Target, a YdhR family protein from Cyanophyceae (possibly a single domain of it): MIAVLVQFKLPASMTREHVKELFADIAFMFFDIPGLIRKYFLLAEDTDTVGGVYLWRSRQDAERYYTENFRLSIREQFGSEPFIIYFESPVVVDNMTGEAIAIS

Starting nanobody, numbered sequentially along the chain like the target: QVQLVESGGGLVQAGGSLRLSCAASGRTPDIIIMGWFRQAPGKERDIVAAISSFDDNTYYADSVKGRFTISRDNAKNTVYLQMNSLKPEDTAVYYCNARRWIIRTGERSESWGQGTQVTVSS

This is the structural model for those sequences.
């Protein structure tokens, strides 16, 4: 599995409360994305950094998602360049299902 | 508020195709999700497909996956729904929907079109 961290800056005109409402409104758009296992929408506690952590079945699925258009969309809409970093996730423990998933 | 104008509905035989369009008027510099909902007689209004301006992500209801395609023309603030392999079960009034965020103020709004009838005969 591949975990991806995406981070970018919240524009000064948006409050944290407005961002939480936006995240709730768009969450349904992430149902059934091919290869996406789980996504966390994230707000940093002490800064204007926002983003997400994504768990993907494969690097190929992740790379199809994080395109130049994805970067352009973040730049145009939030006014900041997204930071995107890939992590190999050889093991995932999920206490909600009681499973540990080891996929290479 | 934004006005949404749908077009492209009509009567078609099963297996046929239709293309719906929805034009949004007004200035929309910020985050927008546009999509299509449908309502058959005696049923609730259900989501069909949606597209987001912030990552170009799309969503499809299971009943239409592989048959319907949503697309967006950024230059014209227009969303299209290409409906292929239509079935009698697709018969409904189709409504355009837009949810929009104004980044400068944090305001959000939701708008609905008047609806366009799609009838699929067997």
């Amino acid at each position: 599995m591949i975990a991806v961290l995406v981070q970018f800056k919240l524009p000064a005109s948006m409050t944290r409360e407005h961002v939480k409402e936006l995240f709730a409104d768009i969450a349904f758009m992430f149902f059934d994305i091919p290869g996406l296992i789980r996504k966390y929408f994230l707000l940093a506690e002490d800064t204007d950094t926002v983003g997400g952590v994504y768990l993907w079945r494969s690097r190929q699925d992740a790379e199809r998602y994080y395109t130049e258009n994805f970067r352009l969309s973040i730049r145009e809409q939030f006014g900041s360049e997204p930071f995107i970093i890939y992590f190999e996730s050889p093991v995932v423990v999920d206490n909600m299902t009681g499973e540990a998933i080891a996929i290479s | 508020q934004v006005q949404l104008v749908e077009s492209g509905g009509g009567l078609v035989q099963a297996g046929g195709s239709l293309r719906l369009s929805c034009a949004a008027s007004g200035r929309t510099p910020d985050i927008i999700i546009m999509g299509w909902f449908r309502q058959a007689p005696g049923k609730e209004r259900d989501i069909v497909a949606a597209i987001s301006s912030f990552d170009d992500n799309t969503y499809y209801a299971d009943s239409v996956k592989g048959r319907f395609t949503i697309s967006r023309d950024n230059a014209k603030n227009t969303v299209y729904l290409q409906m292929n392999s239509l079935k009698p079960e697709d018969t409904a009034v189709y409504y355009c929907n837009a949810r929009r965020w104004i980044i400068r103020t944090g305001e959000r709004s939701e708008s609905w079109g008047q609806g366009t009838q799609v009838t699929v005969s067997s």

All structures and binding outcomes described here were computed predictions, not measurements.

Step 1 introduced Asp30→Glu in CDR1 and Asn57→Thr in CDR2 of the nanobody. The variant ranked worse than the starting design and had no reliable predicted pose. Asp30 had made no consistent contact, whereas Asn57 had hydrogen-bonded to the backbone of target Met29 and rested against target Ile33. The shorter, branched threonine may have been unable to reach that backbone, although the two mutations were not separated.

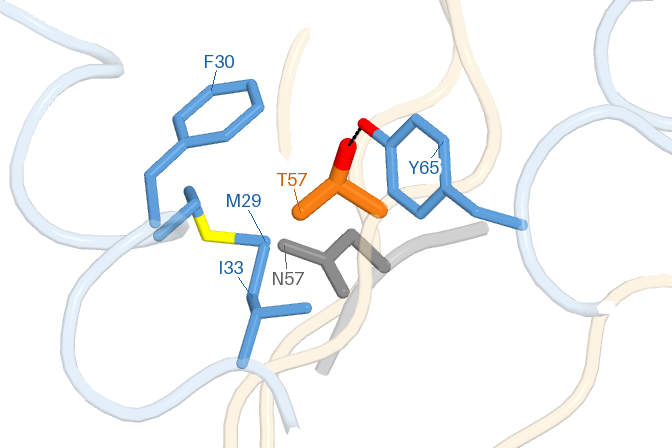
Asn57→Thr near target Met29, Phe30, Ile33 and Tyr65, with the old side chain in gray, the new one in orange and target residues in blue. Here and below, any dashes link polar atoms that lie close in one sampled model; the discussion ignores those that don't recur across predictions.

Step 2 combined Phe54→Tyr and Tyr59→Met in CDR2 with Arg99→Tyr in CDR3, and the ranking stayed about the same. Tyr54 lay against target Ser73 and Gln77, where phenylalanine had contacted target Ile26 and Phe30 and formed a backbone hydrogen bond with Ser73. Met59 preserved the contacts with target Phe28 and Met29. Tyr99, like arginine, hydrogen-bonded to target Asp25, but touched target Leu22 instead of Phe28. Elsewhere, the nanobody gained a backbone hydrogen bond from Arg104 to target Ser13 and lost the bond from Asp55 to target Tyr65. These exchanges may have offset one another, and the starting design was kept.

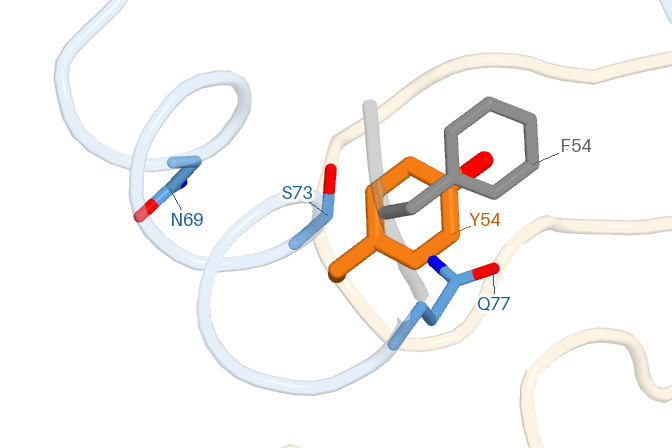
Phe54→Tyr near target Asn69, Ser73 and Gln77, with the old binder laid onto the new pose.

Step 3 tested Asn57→His alone. It ranked far worse, and the complex could not be modelled with confidence. The larger ring possibly could not reproduce asparagine's hydrogen bond to the target Met29 backbone among the neighbouring residues of the starting design.

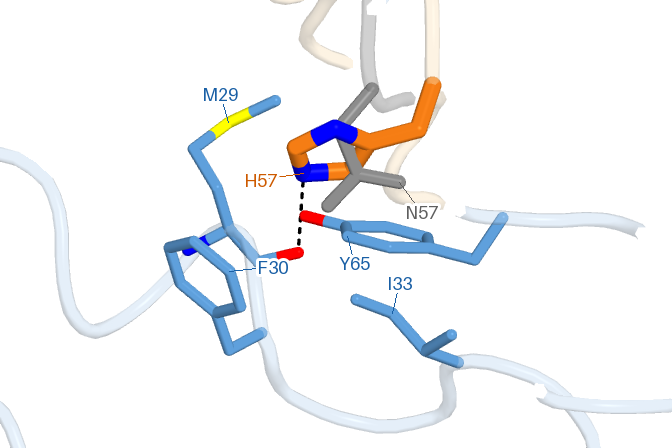
Asn57→His beside target Met29, Phe30, Ile33 and Tyr65.

In step 4, the adjacent CDR2 mutations Ile51→Thr, Ser52→Thr and Ser53→Tyr gave a design that ranked far worse. Its placement on the target was uncertain. Ile51 and Ser52 had only grazed target Met29, as Ser53 had target Ser73 and Gln77, so lost contacts explained little. Added bulk or an altered loop shape may have been responsible.

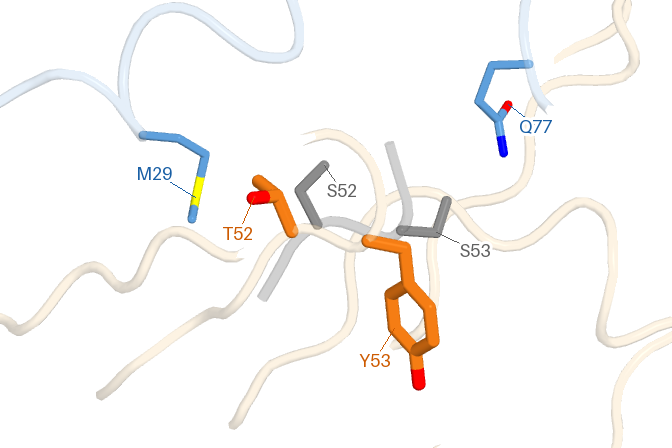
Ser53→Tyr and Ser52→Thr with target Met29 and Gln77.

Step 5 made Ile33→Val in CDR1 together with Phe54→Gly and Asn57→Thr. The result ranked far worse, with no dependable binding geometry. The nanobody's Ile33 had contacted target Ile26, Phe28 and Met29, and Phe54 had covered target Ile26 and Phe30. Trimming both probably left this hydrophobic patch poorly filled, though the change at position 57 could also have contributed.

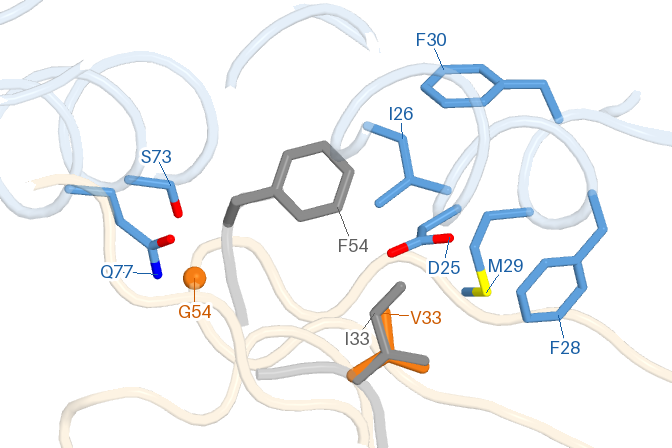
Phe54→Gly and Ile33→Val near target Ile26, Phe28, Met29 and Phe30, with the variant laid onto the earlier design's pose.

Step 6 paired Ile31→Leu in CDR1 with Gly106→Met in CDR3, and the pair ranked worse. No trustworthy pose emerged. Ile31 had lacked a stable target contact, and Gly106 had only brushed target His18. A long methionine may have been too large for that spot, but an effect of Leu31 on CDR1 could not be excluded.

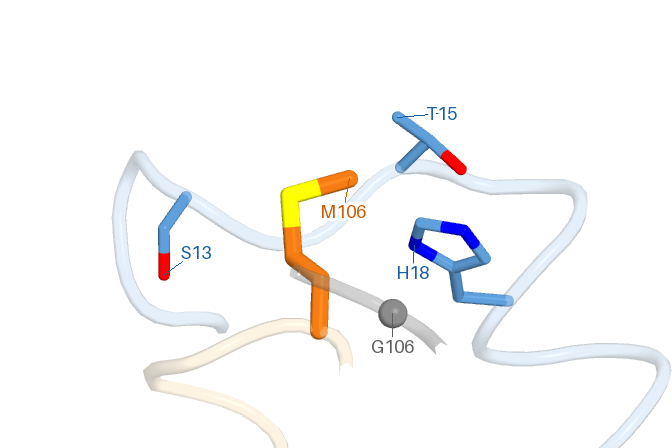
Gly106→Met near target Ser13, Thr15 and His18.

In step 7, the single mutation Ser53→Leu ranked worse and left the pose unresolved. Serine had been in marginal contact with target Ser73 and Gln77. Together with the tyrosine in step 4, this suggested that a large side chain was poorly suited to this polar edge of the site.

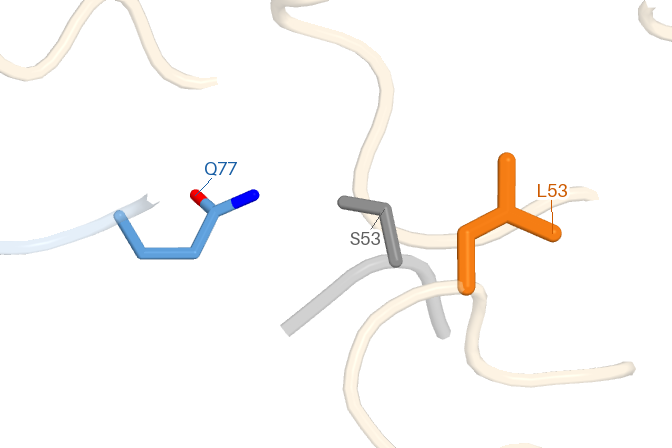
Ser53→Leu next to target Gln77.

Step 8 introduced Asn57→Val and Gly106→Asp. This design ranked far worse, and its docking was not predicted with confidence. Valine's side chain could not supply the hydrogen bond to the target Met29 backbone. Aspartate replaced a flexible glycine near target His18 and added negative charge toward a helix carrying target Glu21 and Asp25. Either could have accounted for the decline.

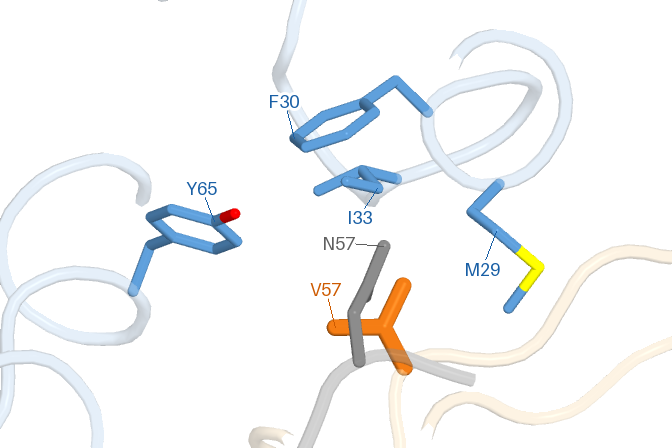
Asn57→Val beside target Met29, Phe30, Ile33 and Tyr65.

With Arg104→Tyr in CDR3, step 9 left the ranking essentially unchanged. Arginine had only skimmed target Ser13, whereas tyrosine formed a backbone hydrogen bond with it, and the nanobody's Trp101 lost contact with target His18. The side chain at position 104 appeared to matter little, and the mutation was not kept.

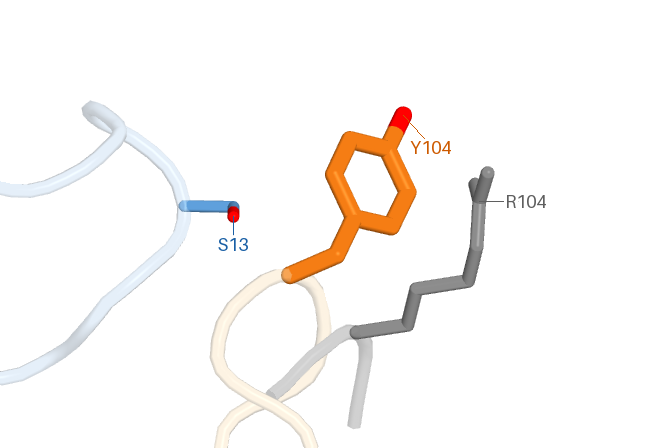
Arg104→Tyr next to target Ser13.

Step 10 combined Asp30→Leu with Ile103→Leu in CDR3 and ranked far worse. The model found no convincing arrangement of the complex. Ile103 had rested against target Met14, and leucine's different branching may have fitted less well. Asp30 had no regular partner on the target, but both variants that replaced it ranked worse, so an indirect role in CDR1 remained possible.

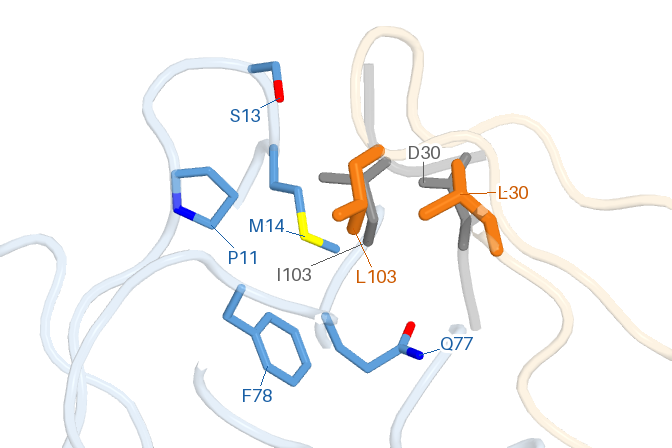
Ile103→Leu and Asp30→Leu, with target Pro11, Ser13, Met14, Gln77 and Phe78.

Step 11 brought together Ile51→Tyr, Trp101→Val and Arg108→His, and the variant ranked about level with the starting design. Trp101 had spanned target Met14, His18, Glu21 and Leu22 and hydrogen-bonded to target Asp25, whereas valine retained only Leu22. His108 gave up arginine's salt bridge to Asp25 and its close contact with Glu21. Position 51 stayed peripheral, but other contacts shifted: the nanobody's Ser52, Phe54 and Asp56 picked up target Met29, Phe78 and Asn69, respectively, while Phe54 lost target Phe30 and Ser73. The new contacts may have compensated for the losses. The starting design remained the best design so far.

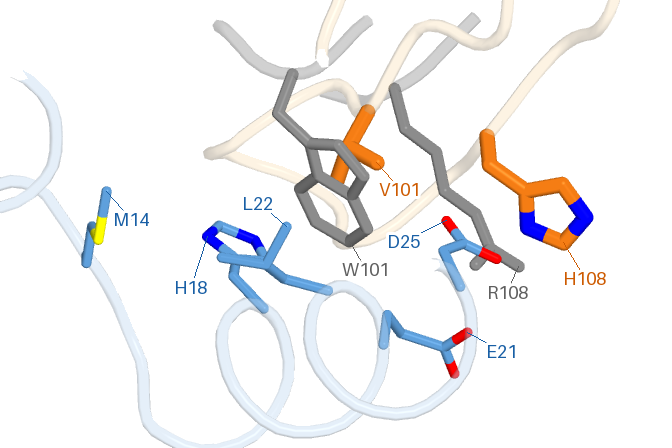
Trp101→Val and Arg108→His facing target Met14, His18, Glu21, Leu22 and Asp25.

In step 12, Ser52→Glu, Phe54→Val and Tyr59→Val together ranked worse, without a well-defined pose. The two aromatic residues had covered target Ile26, Phe28, Met29 and Phe30 between them, and Ser52 had sat at the edge of Met29. Since tyrosine at 54 and methionine at 59 had been tolerated in step 2, valine may have been too short, or the glutamate's charge unwelcome beside this nonpolar surface.

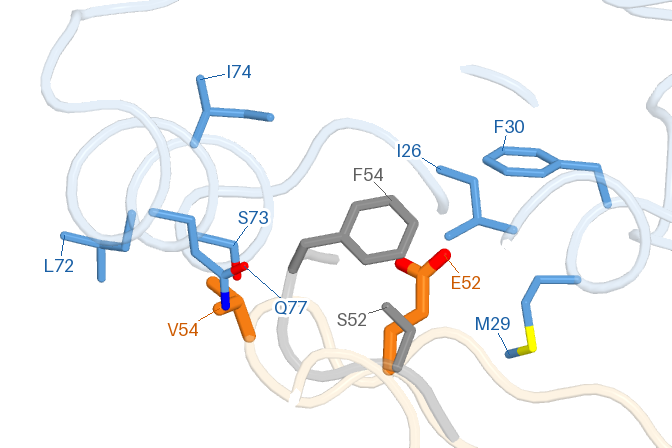
Phe54→Val and Ser52→Glu near target Ile26, Met29, Phe30 and Ser73, with the variant laid onto the earlier design's pose.

Step 13 made the single CDR2 mutation Asp55→Leu, which ranked better and became the best design so far. Aspartate had hydrogen-bonded to target Tyr65 and contacted target Phe70. Leucine gave up the bond, kept Phe70 and added target Phe30. Burying a hydrocarbon side chain among these aromatic rings was probably more favorable than burying a charge. The nanobody's Phe54 shifted from target Ile26 and Phe30 toward Ser73, and Arg104 gained a backbone hydrogen bond to target Ser13.

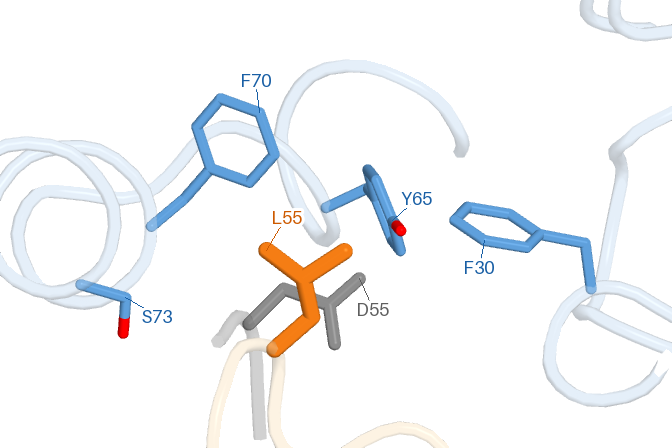
Asp55→Leu among target Phe30, Tyr65, Phe70 and Ser73.

Step 14 added Ile51→Glu and Gly106→Ala to the Leu55 design. The variant ranked better, and both mutations were carried forward. Position 51 still only grazed target Met29, but Ala106 settled against target Met14 and His18, where glycine had hardly reached His18. The nanobody's Leu55 also exchanged target Phe70 for Ile26 and Met29. A methyl group filling a small gap was a plausible explanation, consistent with the poorer variants bearing methionine or aspartate at 106, but it was not tested alone.

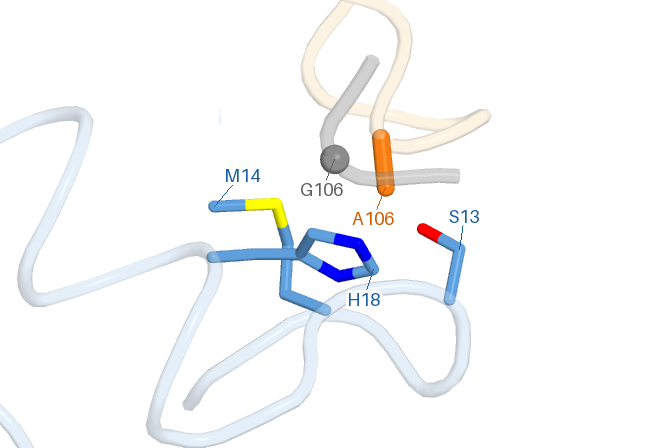
Gly106→Ala near target Ser13, Met14 and His18.

In step 15, the reversion Glu51→Ile was combined with Asn57→His and Arg99→Leu. This ranked better and was adopted as the best design so far. Histidine replaced asparagine's hydrogen bond to the target Met29 backbone with one to the target Phe31 backbone, and lay against target Asp32 and Ile33. Leu99 stayed against target Asp25 without arginine's backbone hydrogen bond, and position 51 remained marginal. The nanobody's Phe54 moved from target Ser73 and Gln77 onto Met29 and Phe30, while Leu55 traded target Ile26 for Tyr65. Because histidine alone had ranked far worse in step 3, its fit presumably depended on the other changes, perhaps Leu55 or Leu99. No single mutation could be credited with the gain.

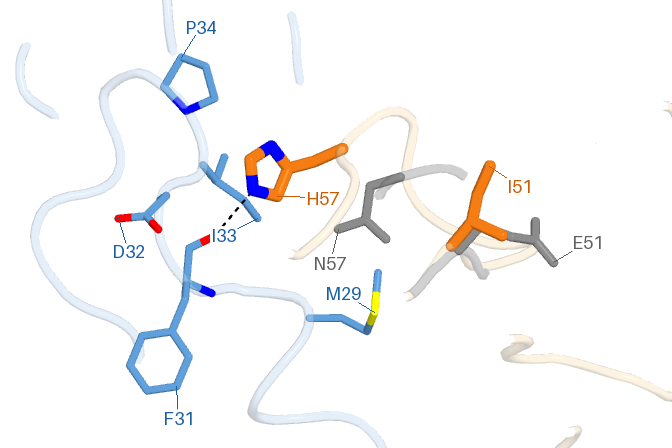
Asn57→His and Glu51→Ile, with target Met29, Phe31, Asp32, Ile33 and Pro34.

Step 16 tested Leu99→Tyr, which ranked far worse than the best design so far. Tyrosine kept the contact with target Asp25, hydrogen-bonded to it and reached target Leu22. However, the nanobody's Trp101 lost its own hydrogen bond to Asp25 and its contact with target Glu21, suggesting that the ring competed with it. Tyr99 had been tolerated in step 2, but there it replaced arginine in a different background.

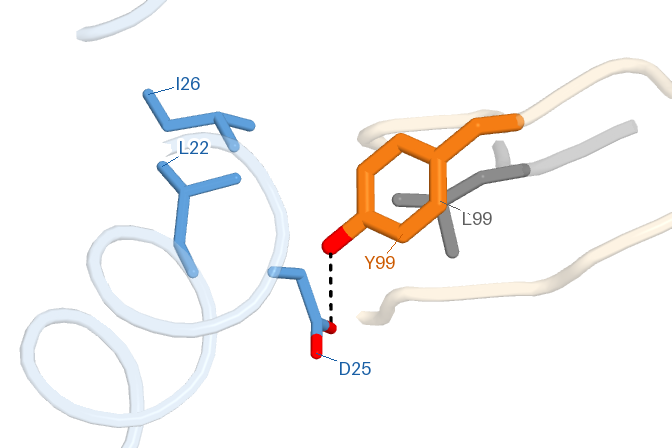
Leu99→Tyr beside target Leu22, Asp25 and Ile26.

Step 17 combined His57→Asn with Leu99→Gly. The design ranked far worse and could not be placed reliably on the target. It lacked both the histidine that had engaged target Phe31, Asp32 and Ile33 and the leucine that had met target Asp25. As asparagine had served in earlier designs, an emptied or more flexible position 99 was a reasonable suspect, though not an isolated one.

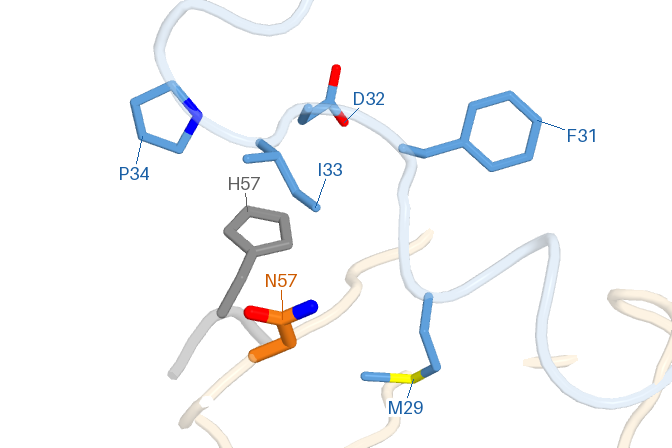
His57→Asn near target Met29, Phe31, Asp32 and Ile33, with the variant laid onto the earlier design's pose.

In step 18, Leu99→Phe and Arg104→Lys ranked worse. Both positions kept their interactions, Phe99 with target Asp25 and Lys104 through a backbone hydrogen bond to target Ser13. The nanobody's Ile103 lost target Leu22 and Gln77, while Ile31 gained target Leu22 and Phe78. A ring at 99 may again have disturbed CDR3, but the contacts did not settle the cause.

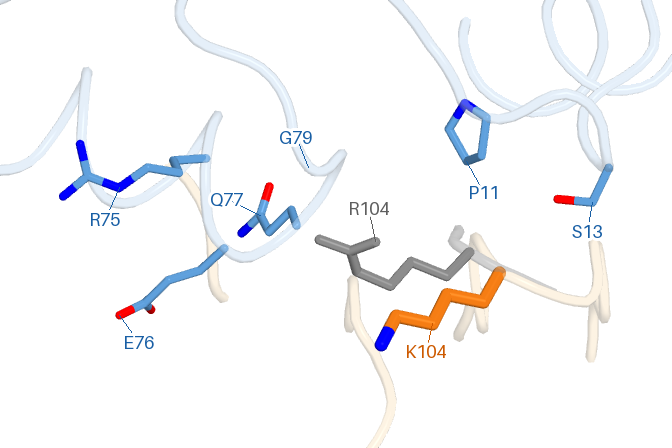
Arg104→Lys near target Pro11, Ser13, Glu76 and Gln77.

The best design overall came from step 15 and carried Asp55→Leu, Asn57→His, Arg99→Leu and Gly106→Ala. It ranked far better than the starting design and had a confidently predicted interface.

Final sequence: QVQLVESGGGLVQAGGSLRLSCAASGRTPDIIIMGWFRQAPGKERDIVAAISSFLDHTYYADSVKGRFTISRDNAKNTVYLQMNSLKPEDTAVYYCNALRWIIRTAERSESWGQGTQVTVSS

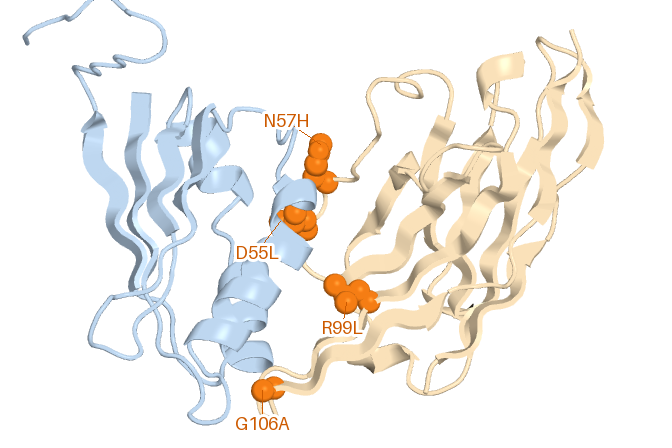
The final complex, with the target in pale blue, the binder in pale orange and side chains that differ from the start as orange spheres.

The predictions favored broad hydrophobic coverage of target Ile26, Phe28, Met29 and Phe30, supplied by the nanobody's Ile33, Phe54, Leu55 and Tyr59, with Ile47 and Ala50 also meeting Phe28. The clearest single gain came from leucine in place of aspartate at 55. Position 57 appeared to need a side chain able to hydrogen-bond to the target backbone, with histidine suitable only in the later background. Nearby, framework Lys65 formed a salt bridge with target Asp32.

In CDR3, the predictions favored leucine over aromatic residues at 99, opposite target Asp25, and a small alanine at 106, against target Met14 and His18. Ile103 contacted target Pro11, Met14, Leu22, Gln77 and Phe78. Trp101 lay along the target helix from His18 to Asp25, and Arg108 paired with target Glu21 and Asp25, although step 11 suggested that these two nanobody residues were replaceable. Positions 51 and 104 appeared permissive.

The predictions disfavored leucine at 53 and, in the final background, tyrosine at 99. With less certainty, because they were tested only in combination, they also argued against glycine or valine at 54, threonine or valine at 57, glycine at 99 and long or acidic side chains at 106.